# Mutating a minibinder against an Acetobacter Lrp/AsnC regulator

The target was an Acetobacter transcriptional regulator of the Lrp/AsnC family, or possibly one domain of it.

Target sequence: MSLKLDHLDRALLRTLQQDASLSQRDLAEKVGMSQNACWRRLQALKAAGILRGQTVVLDRASIEMDLTVIVLVKTRHHAKEWLDNFKKVVLSIPNIVDFYRIAGDYDYMLKIVAKDMNAFDTIYRRMIEHIDLDTVTSYMAMEAIADNRPLPL

The site combined an exposed strand edge, a neighbouring helical surface and loops bearing acidic residues. The starting binder, 68 residues long, met it with a short strand and two helices.

Starting binder: MVKFELPLSKDPKLYQDYLNLLNRALKKFVRNMRKAPKSDEKERLRIMRDLEKDYQKQLKEYNKKRKQ

The binder's strand paired with the target at Ser138 and Met140. Its first helix ran past target Asp121, Met117 and Asp66, and its second lay against target Met140, Met142 and Glu143. All structures and outcomes were computed, so they reflect predicted interface quality without experimental support. Each step mutated the best design so far, called the incumbent, and was compared with it.

## Step 1: Position 49

Arginine 49, in the binder's second helix, was mutated to threonine. The arginine had only grazed target Met142. The mutation was predicted neither to help nor to hurt binding and was not kept. Threonine brushed the same methionine, suggesting that this position lay too far out to contribute much.

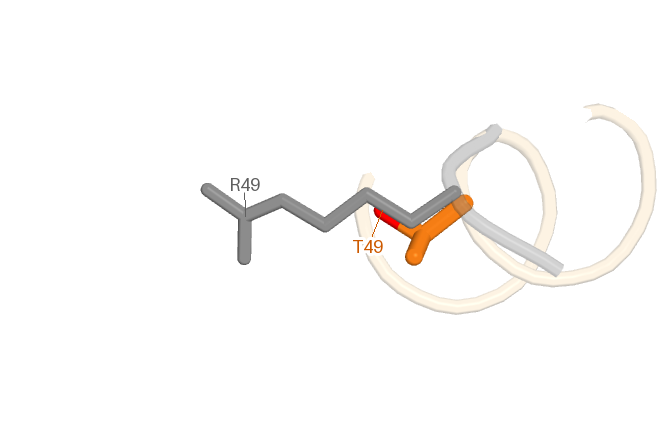
Arginine 49 to threonine, with the old side chain gray and the new one orange; target residues, blue in the close-ups, are too distant to appear here. Here and below, any dashes link polar atoms that lie close in one sampled model; the text follows the consensus of the predictions, so the two can differ.

## Step 2: Position 3

Lysine 3, which rested on target Thr137 and Tyr139 from the binder's strand, was mutated to glutamate. The computed effect on binding was neutral, and the incumbent stayed. Glutamate touched the same residues despite the reversed charge, so these contacts probably owed little to electrostatics.

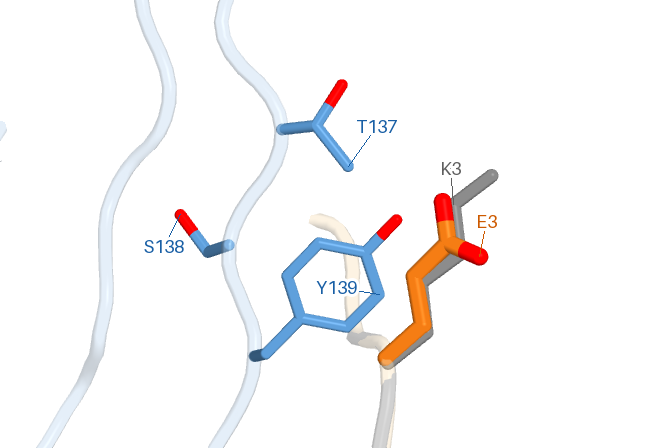
Lysine 3 to glutamate, beside target Thr137, Ser138 and Tyr139.

## Step 3: Positions 19 and 44

This step combined leucine 19 to tyrosine with arginine 44 to lysine. The leucine, in the first helix, had lain against target Asp121, while the arginine, in the second, had formed a salt bridge with target Glu143. Predicted association was strongly disfavored relative to the incumbent, and both mutations were dropped.

The variant could not be placed reliably on the target. Tyrosine may have been too bulky, or lysine may have bridged less well than arginine's longer, forked side chain, but the effects could not be separated.

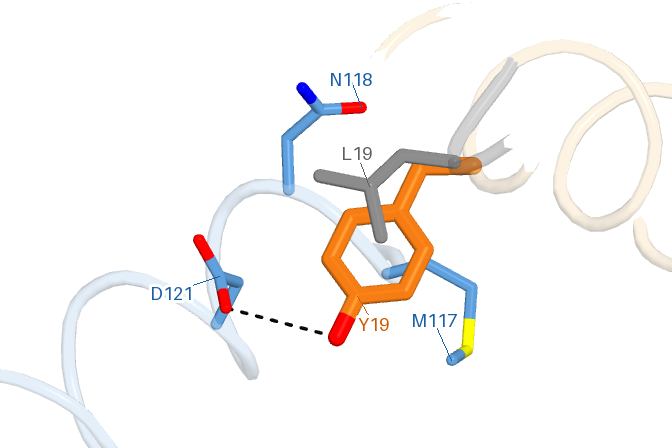
Leucine 19 to tyrosine, beside target Met117, Asn118 and Asp121.

## Step 4: Position 3

Lysine 3, still against target Thr137 and Tyr139, was mutated to arginine. In the modelled complex, the variant bound about as favorably as the incumbent and was not adopted. Arginine preserved both the charge and the contacts, consistent with a tolerant strand position.

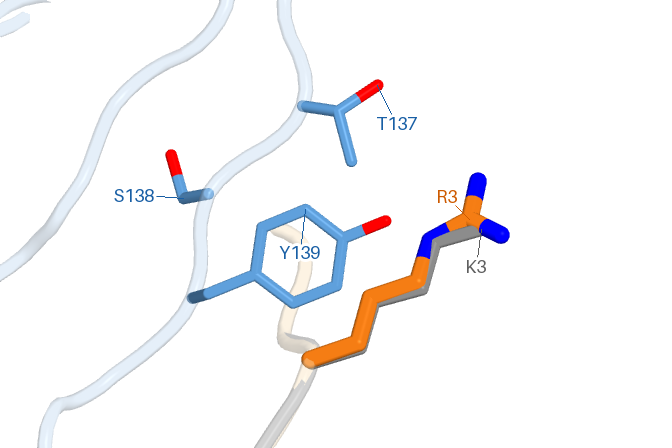
Lysine 3 to arginine, beside target Thr137, Ser138 and Tyr139.

## Step 5: Positions 16 and 19

The first helix received glutamine 16 to arginine and leucine 19 to glycine. The glutamine had hydrogen-bonded to target Asn118, and the leucine had touched target Asp121. Incorporating the pair was predicted to reduce affinity sharply, so the incumbent stood.

No dependable pose emerged. Glycine removes side-chain packing and tends to destabilize helices, while arginine may not have reproduced the glutamine's hydrogen bond. Either could have contributed.

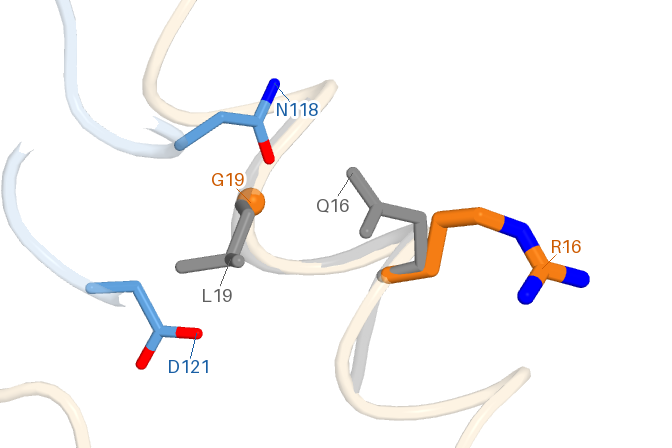
Leucine 19 to glycine and glutamine 16 to arginine, overlaid on the incumbent's pose near target Asn118 and Asp121.

## Step 6: Positions 22 and 29

Leucine 22 was mutated to glutamate and phenylalanine 29 to leucine. These first-helix residues had contacted target Met117 and Met142, respectively. When evaluated, the pair badly hurt predicted binding and was discarded.

The modelled complex was too uncertain to show new contacts. A carboxylate beside a nonpolar methionine was a plausible cost, though losing the aromatic ring at binder position 29 may also have mattered.

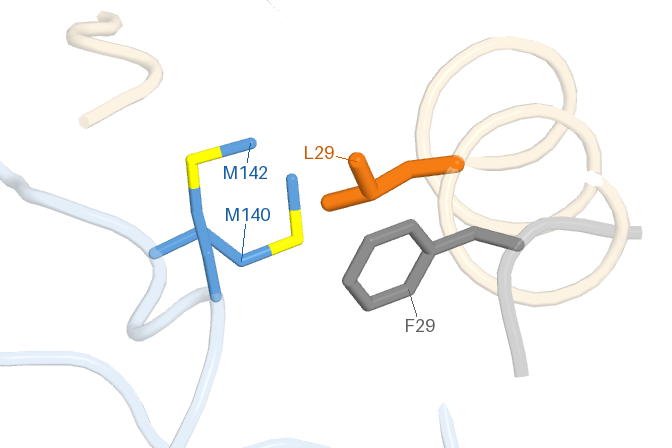
Phenylalanine 29 to leucine, beside target Met140 and Met142.

## Step 7: Position 44

Arginine 44, the salt-bridge partner of target Glu143, was mutated to tyrosine on its own. The computed effect was unfavorable for binding, and arginine was retained. The variant had no well-defined placement. Because neutral tyrosine cannot form a salt bridge, the result suggested that arginine's pairing with the target's acidic loop helped hold the second helix in place.

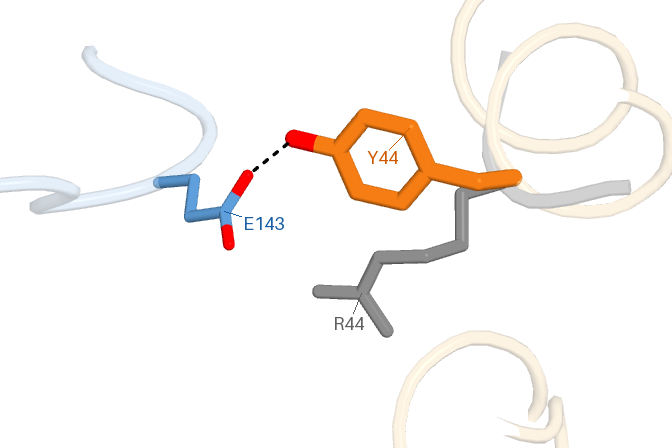
Arginine 44 to tyrosine, beside target Glu143.

## Step 8: Positions 6 and 15

Leucine 6 to proline was paired with tyrosine 15 to glutamate. The leucine, in the loop after the strand, had touched target Phe120 and made a backbone hydrogen bond to target Arg125. The tyrosine, in the first helix, had hydrogen-bonded to target Asp121 and Arg125. Modelled association was disfavored relative to the incumbent, and neither mutation was kept.

The new contacts could not be established. Glutamate may have been repelled by target Asp121, or proline may have constrained the loop unfavorably.

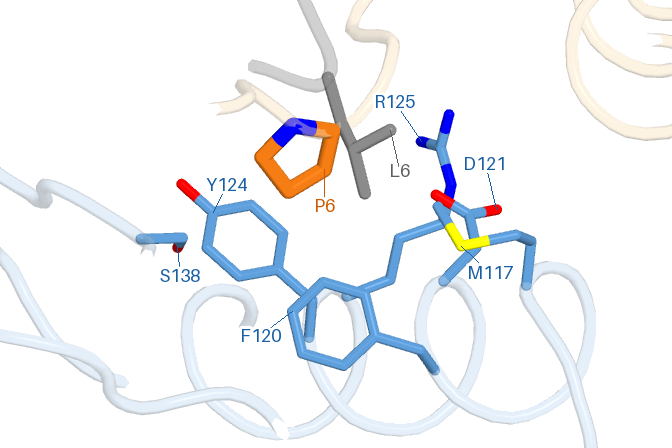
Leucine 6 to proline, among target Met117, Phe120, Asp121, Tyr124, Arg125 and Ser138.

## Step 9: Positions 3 and 30

Lysine 3 to arginine returned alongside valine 30 to leucine. The lysine had rested on target Thr137 and Tyr139, and the valine, in the first helix, on target Asp66. The variant was modelled to bind about as well as the incumbent, which stayed. Both replacements kept the same partners, so leucine's extra carbon apparently found little more to cover.

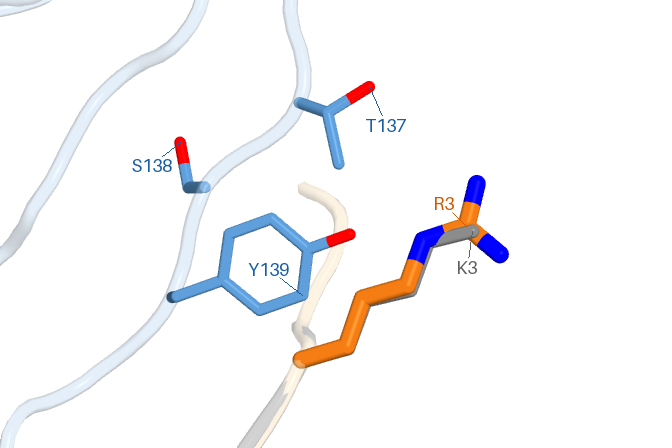
Lysine 3 to arginine, with target Thr137, Ser138 and Tyr139.

## Step 10: Positions 2 and 26

Valine 2 was mutated to leucine and leucine 26 to phenylalanine. The valine, in the strand, had shared a backbone hydrogen bond with target Met140 and touched both it and Met142. Binder Leu26, in the first helix, had lain against target Leu67 and Met140. Incorporating both was predicted to boost affinity, and the variant became the incumbent.

Binder Leu2 kept the valine's contacts, while Phe26 held its predecessor's partners and also reached target Asp66, Asp116 and Met117. Elsewhere, binder Met1 met target Ala141 and binder Leu19 met target Met117, although binder Gln16 lost its hydrogen bond to target Asn118. Fuller coverage by the aromatic ring was a plausible explanation, but neither mutation was tested alone.

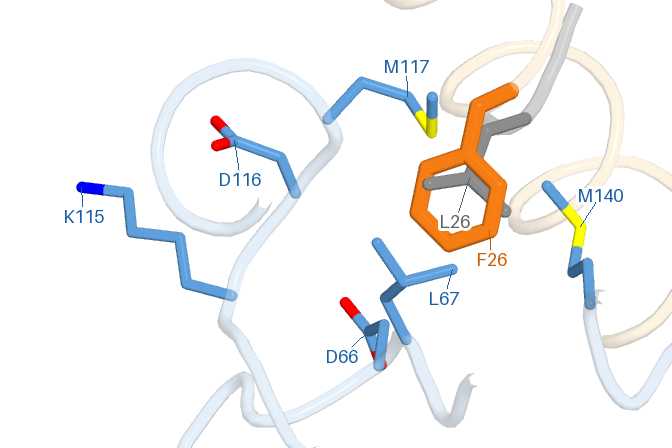
Leucine 26 to phenylalanine, among target Asp66, Leu67, Lys115, Asp116, Met117 and Met140.

## Step 11: Position 15

Tyrosine 15 was mutated to arginine. In the incumbent, the tyrosine had leaned on target Asp121 and hydrogen-bonded to it. On evaluation, the mutation helped predicted binding and was carried forward.

Arginine formed a salt bridge with target Asp121, which probably outweighed the cost of lying against the positively charged target Arg125. Binder Leu6 and Leu8 gained contact with target Asp121 and Ile128, respectively. Binder Gln16 recovered its bond to target Asn118, while binder Leu19 lost touch with target Met117.

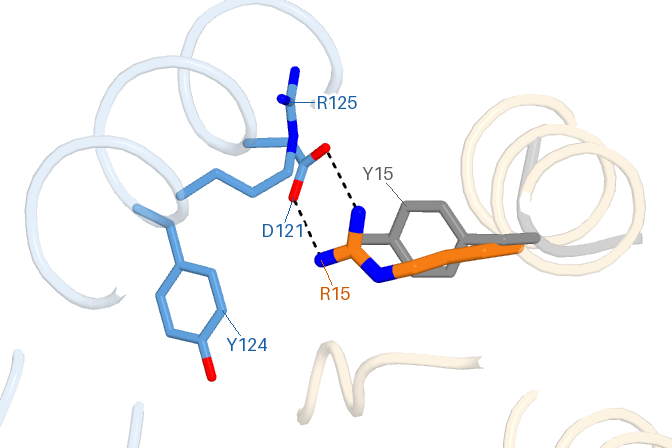
Tyrosine 15 to arginine, beside target Asp121, Tyr124 and Arg125.

## Step 12: Positions 19 and 44

Leucine 19 to phenylalanine was combined with arginine 44 to glutamine. The leucine had touched target Asp121, and the arginine had bridged to target Glu143. Predicted association fell far below that of the incumbent, and the pair was rejected.

Binder Phe19 reached target Met117, Phe120 and Asp121, but binder Gln44 found no lasting partner. Nearby contacts shifted: binder Arg15 gained target Tyr124, for example, while binder Leu8 left target Ile128 and binder Gln16 lost its hydrogen bond. The missing salt bridge was a likely cost, in line with step 7, and the ring may also have displaced its neighbours.

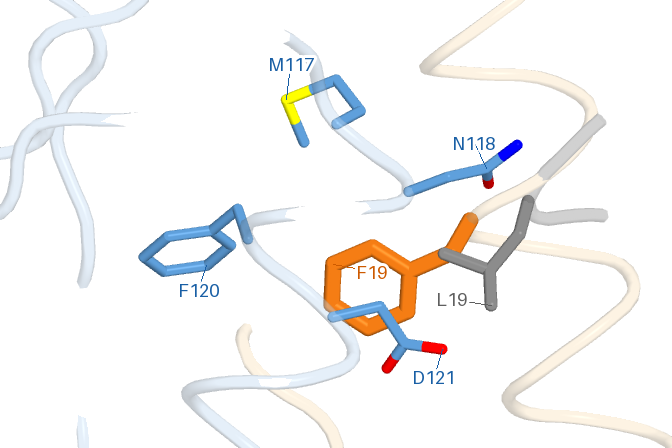
Leucine 19 to phenylalanine, among target Met117, Asn118, Phe120 and Asp121.

## Step 13: Positions 19 and 58

Leucine 19, against target Asp121, was mutated to valine, and glutamine 58, a second-helix residue without a stable target contact, to leucine. Computed association was on par with the incumbent, so neither was kept.

Valine touched target Asn118 as well as Asp121. Binder Leu58 stayed out of the interface, and binder Tyr55 lost contact with target Met140. A smaller branched side chain thus seemed acceptable at position 19.

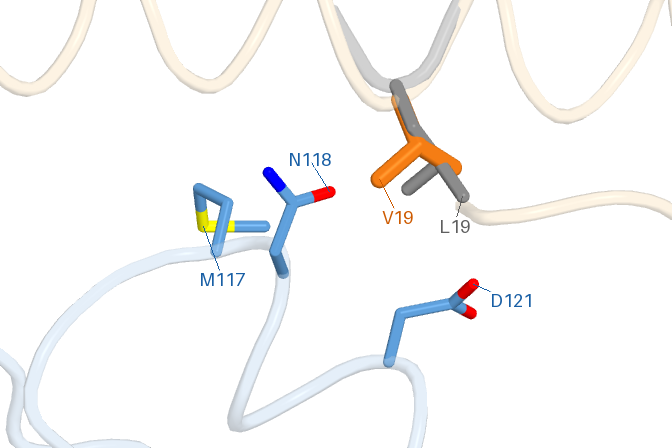
Leucine 19 to valine, beside target Met117, Asn118 and Asp121.

## Step 14: Positions 15 and 29

Arginine 15 was mutated to lysine and phenylalanine 29 to tryptophan. The arginine had bridged to target Asp121 beside target Arg125, and the phenylalanine had covered target Met142. In the modelled complex, the variant bound far less favorably than the incumbent and was set aside.

Its position on the target was unresolved. Lysine may have lacked arginine's reach and hydrogen-bonding geometry, or tryptophan may have been too large. Conserving charge and aromatic character was not enough for this pair.

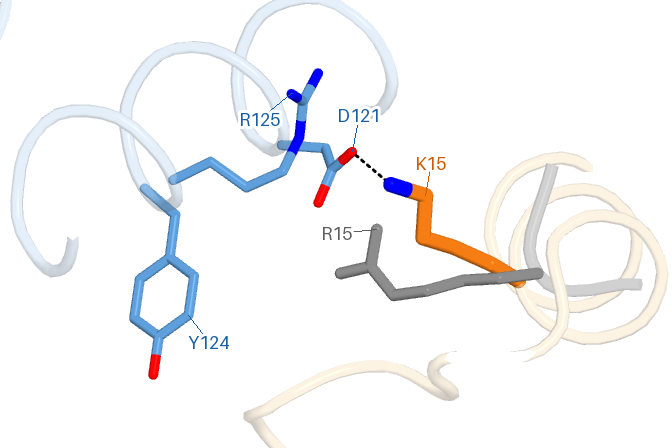
Arginine 15 to lysine, beside target Asp121, Tyr124 and Arg125.

## Step 15: Position 22

Leucine 22, which sat against target Met117, was mutated to methionine. Incorporating it was predicted to reduce affinity greatly, and leucine stayed. Methionine touched the same target residue, so the contacts did not explain the loss. Leucine's branched, less flexible shape may have mattered for local packing or for the binder's own fold.

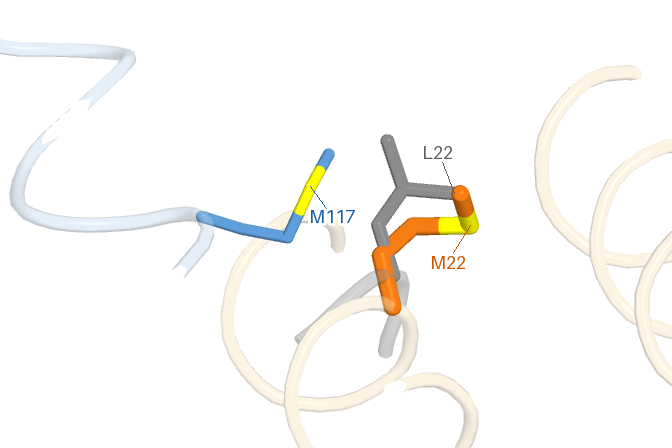
Leucine 22 to methionine, beside target Met117.

## Step 16: Positions 3 and 19

Lysine 3 to arginine was combined with leucine 19 to valine. The lysine had contacted target Thr137 and Tyr139, and the leucine target Asp121. The pair helped predicted binding, and the variant became the incumbent.

Binder Arg3 kept the lysine's partners, and Val19 again added target Asn118. Binder Asn23 also gained target Asn118, and binder Lys27 reached target Asp116. Valine may have let the first helix settle closer. However, each mutation had appeared earlier in variants with no clear gain, so neither could be credited alone.

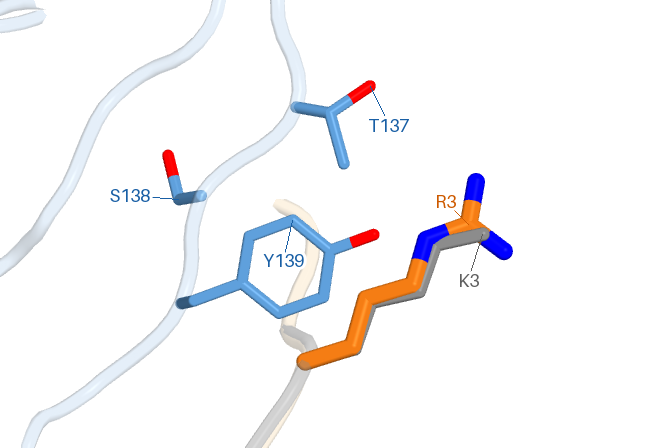
Lysine 3 to arginine, near target Thr137, Ser138 and Tyr139.

## The final design

The design from step 16 was the best overall, with predicted binding far better than at the start. It carried valine 2 to leucine, lysine 3 to arginine, tyrosine 15 to arginine, leucine 19 to valine and leucine 26 to phenylalanine, and its interface was modelled with confidence.

Final binder: MLRFELPLSKDPKLRQDYVNLLNRAFKKFVRNMRKAPKSDEKERLRIMRDLEKDYQKQLKEYNKKRKQ

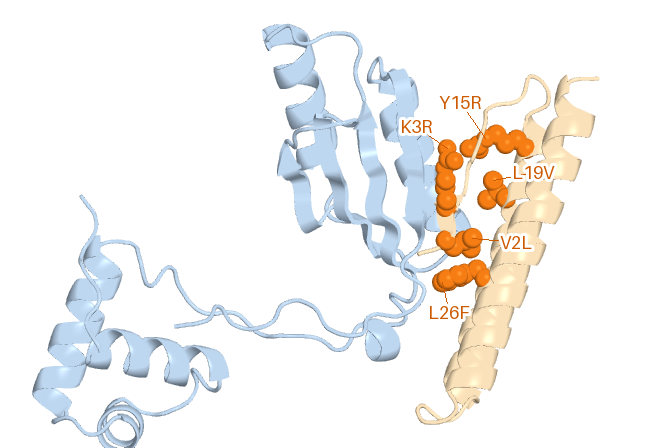
The whole final complex, with the target pale blue, the binder pale orange and the side chains that differ from the start as orange spheres.

## What this target wants from a binder

The predictions favored a strand paired to the target's edge, backed by nonpolar helical packing. Binder Leu2 and Phe4 made backbone hydrogen bonds to target Met140 and Ser138. The Phe4 ring, never mutated, also lay against target Val69, Met117 and Phe120. In the binder's first helix, the favored side chains were leucine at 22 and phenylalanine at 26 and 29, covering target Met117, Met140 and Met142, with a compact branched residue at 19.

Around this core, the predictions favored positive side chains facing the target's acids. Single mutations supported arginine at binder positions 15 and 44, opposite target Asp121 and Glu143. Binder Lys27 and Arg34 bridged to target Asp116 and Asp66, though neither was varied. Binder positions 3, 30, 49 and 58 tolerated the replacements tried.

The clearest things to avoid, by prediction, were methionine at binder position 22 and tyrosine at 44, and every variant lacking Arg44 fared worse. Proline at 6, glutamate or lysine at 15, arginine at 16, glycine or an aromatic ring at 19, glutamate at 22, and leucine or tryptophan at 29 appeared only in disfavored pairs, so they remained suspects whose individual effects were unknown.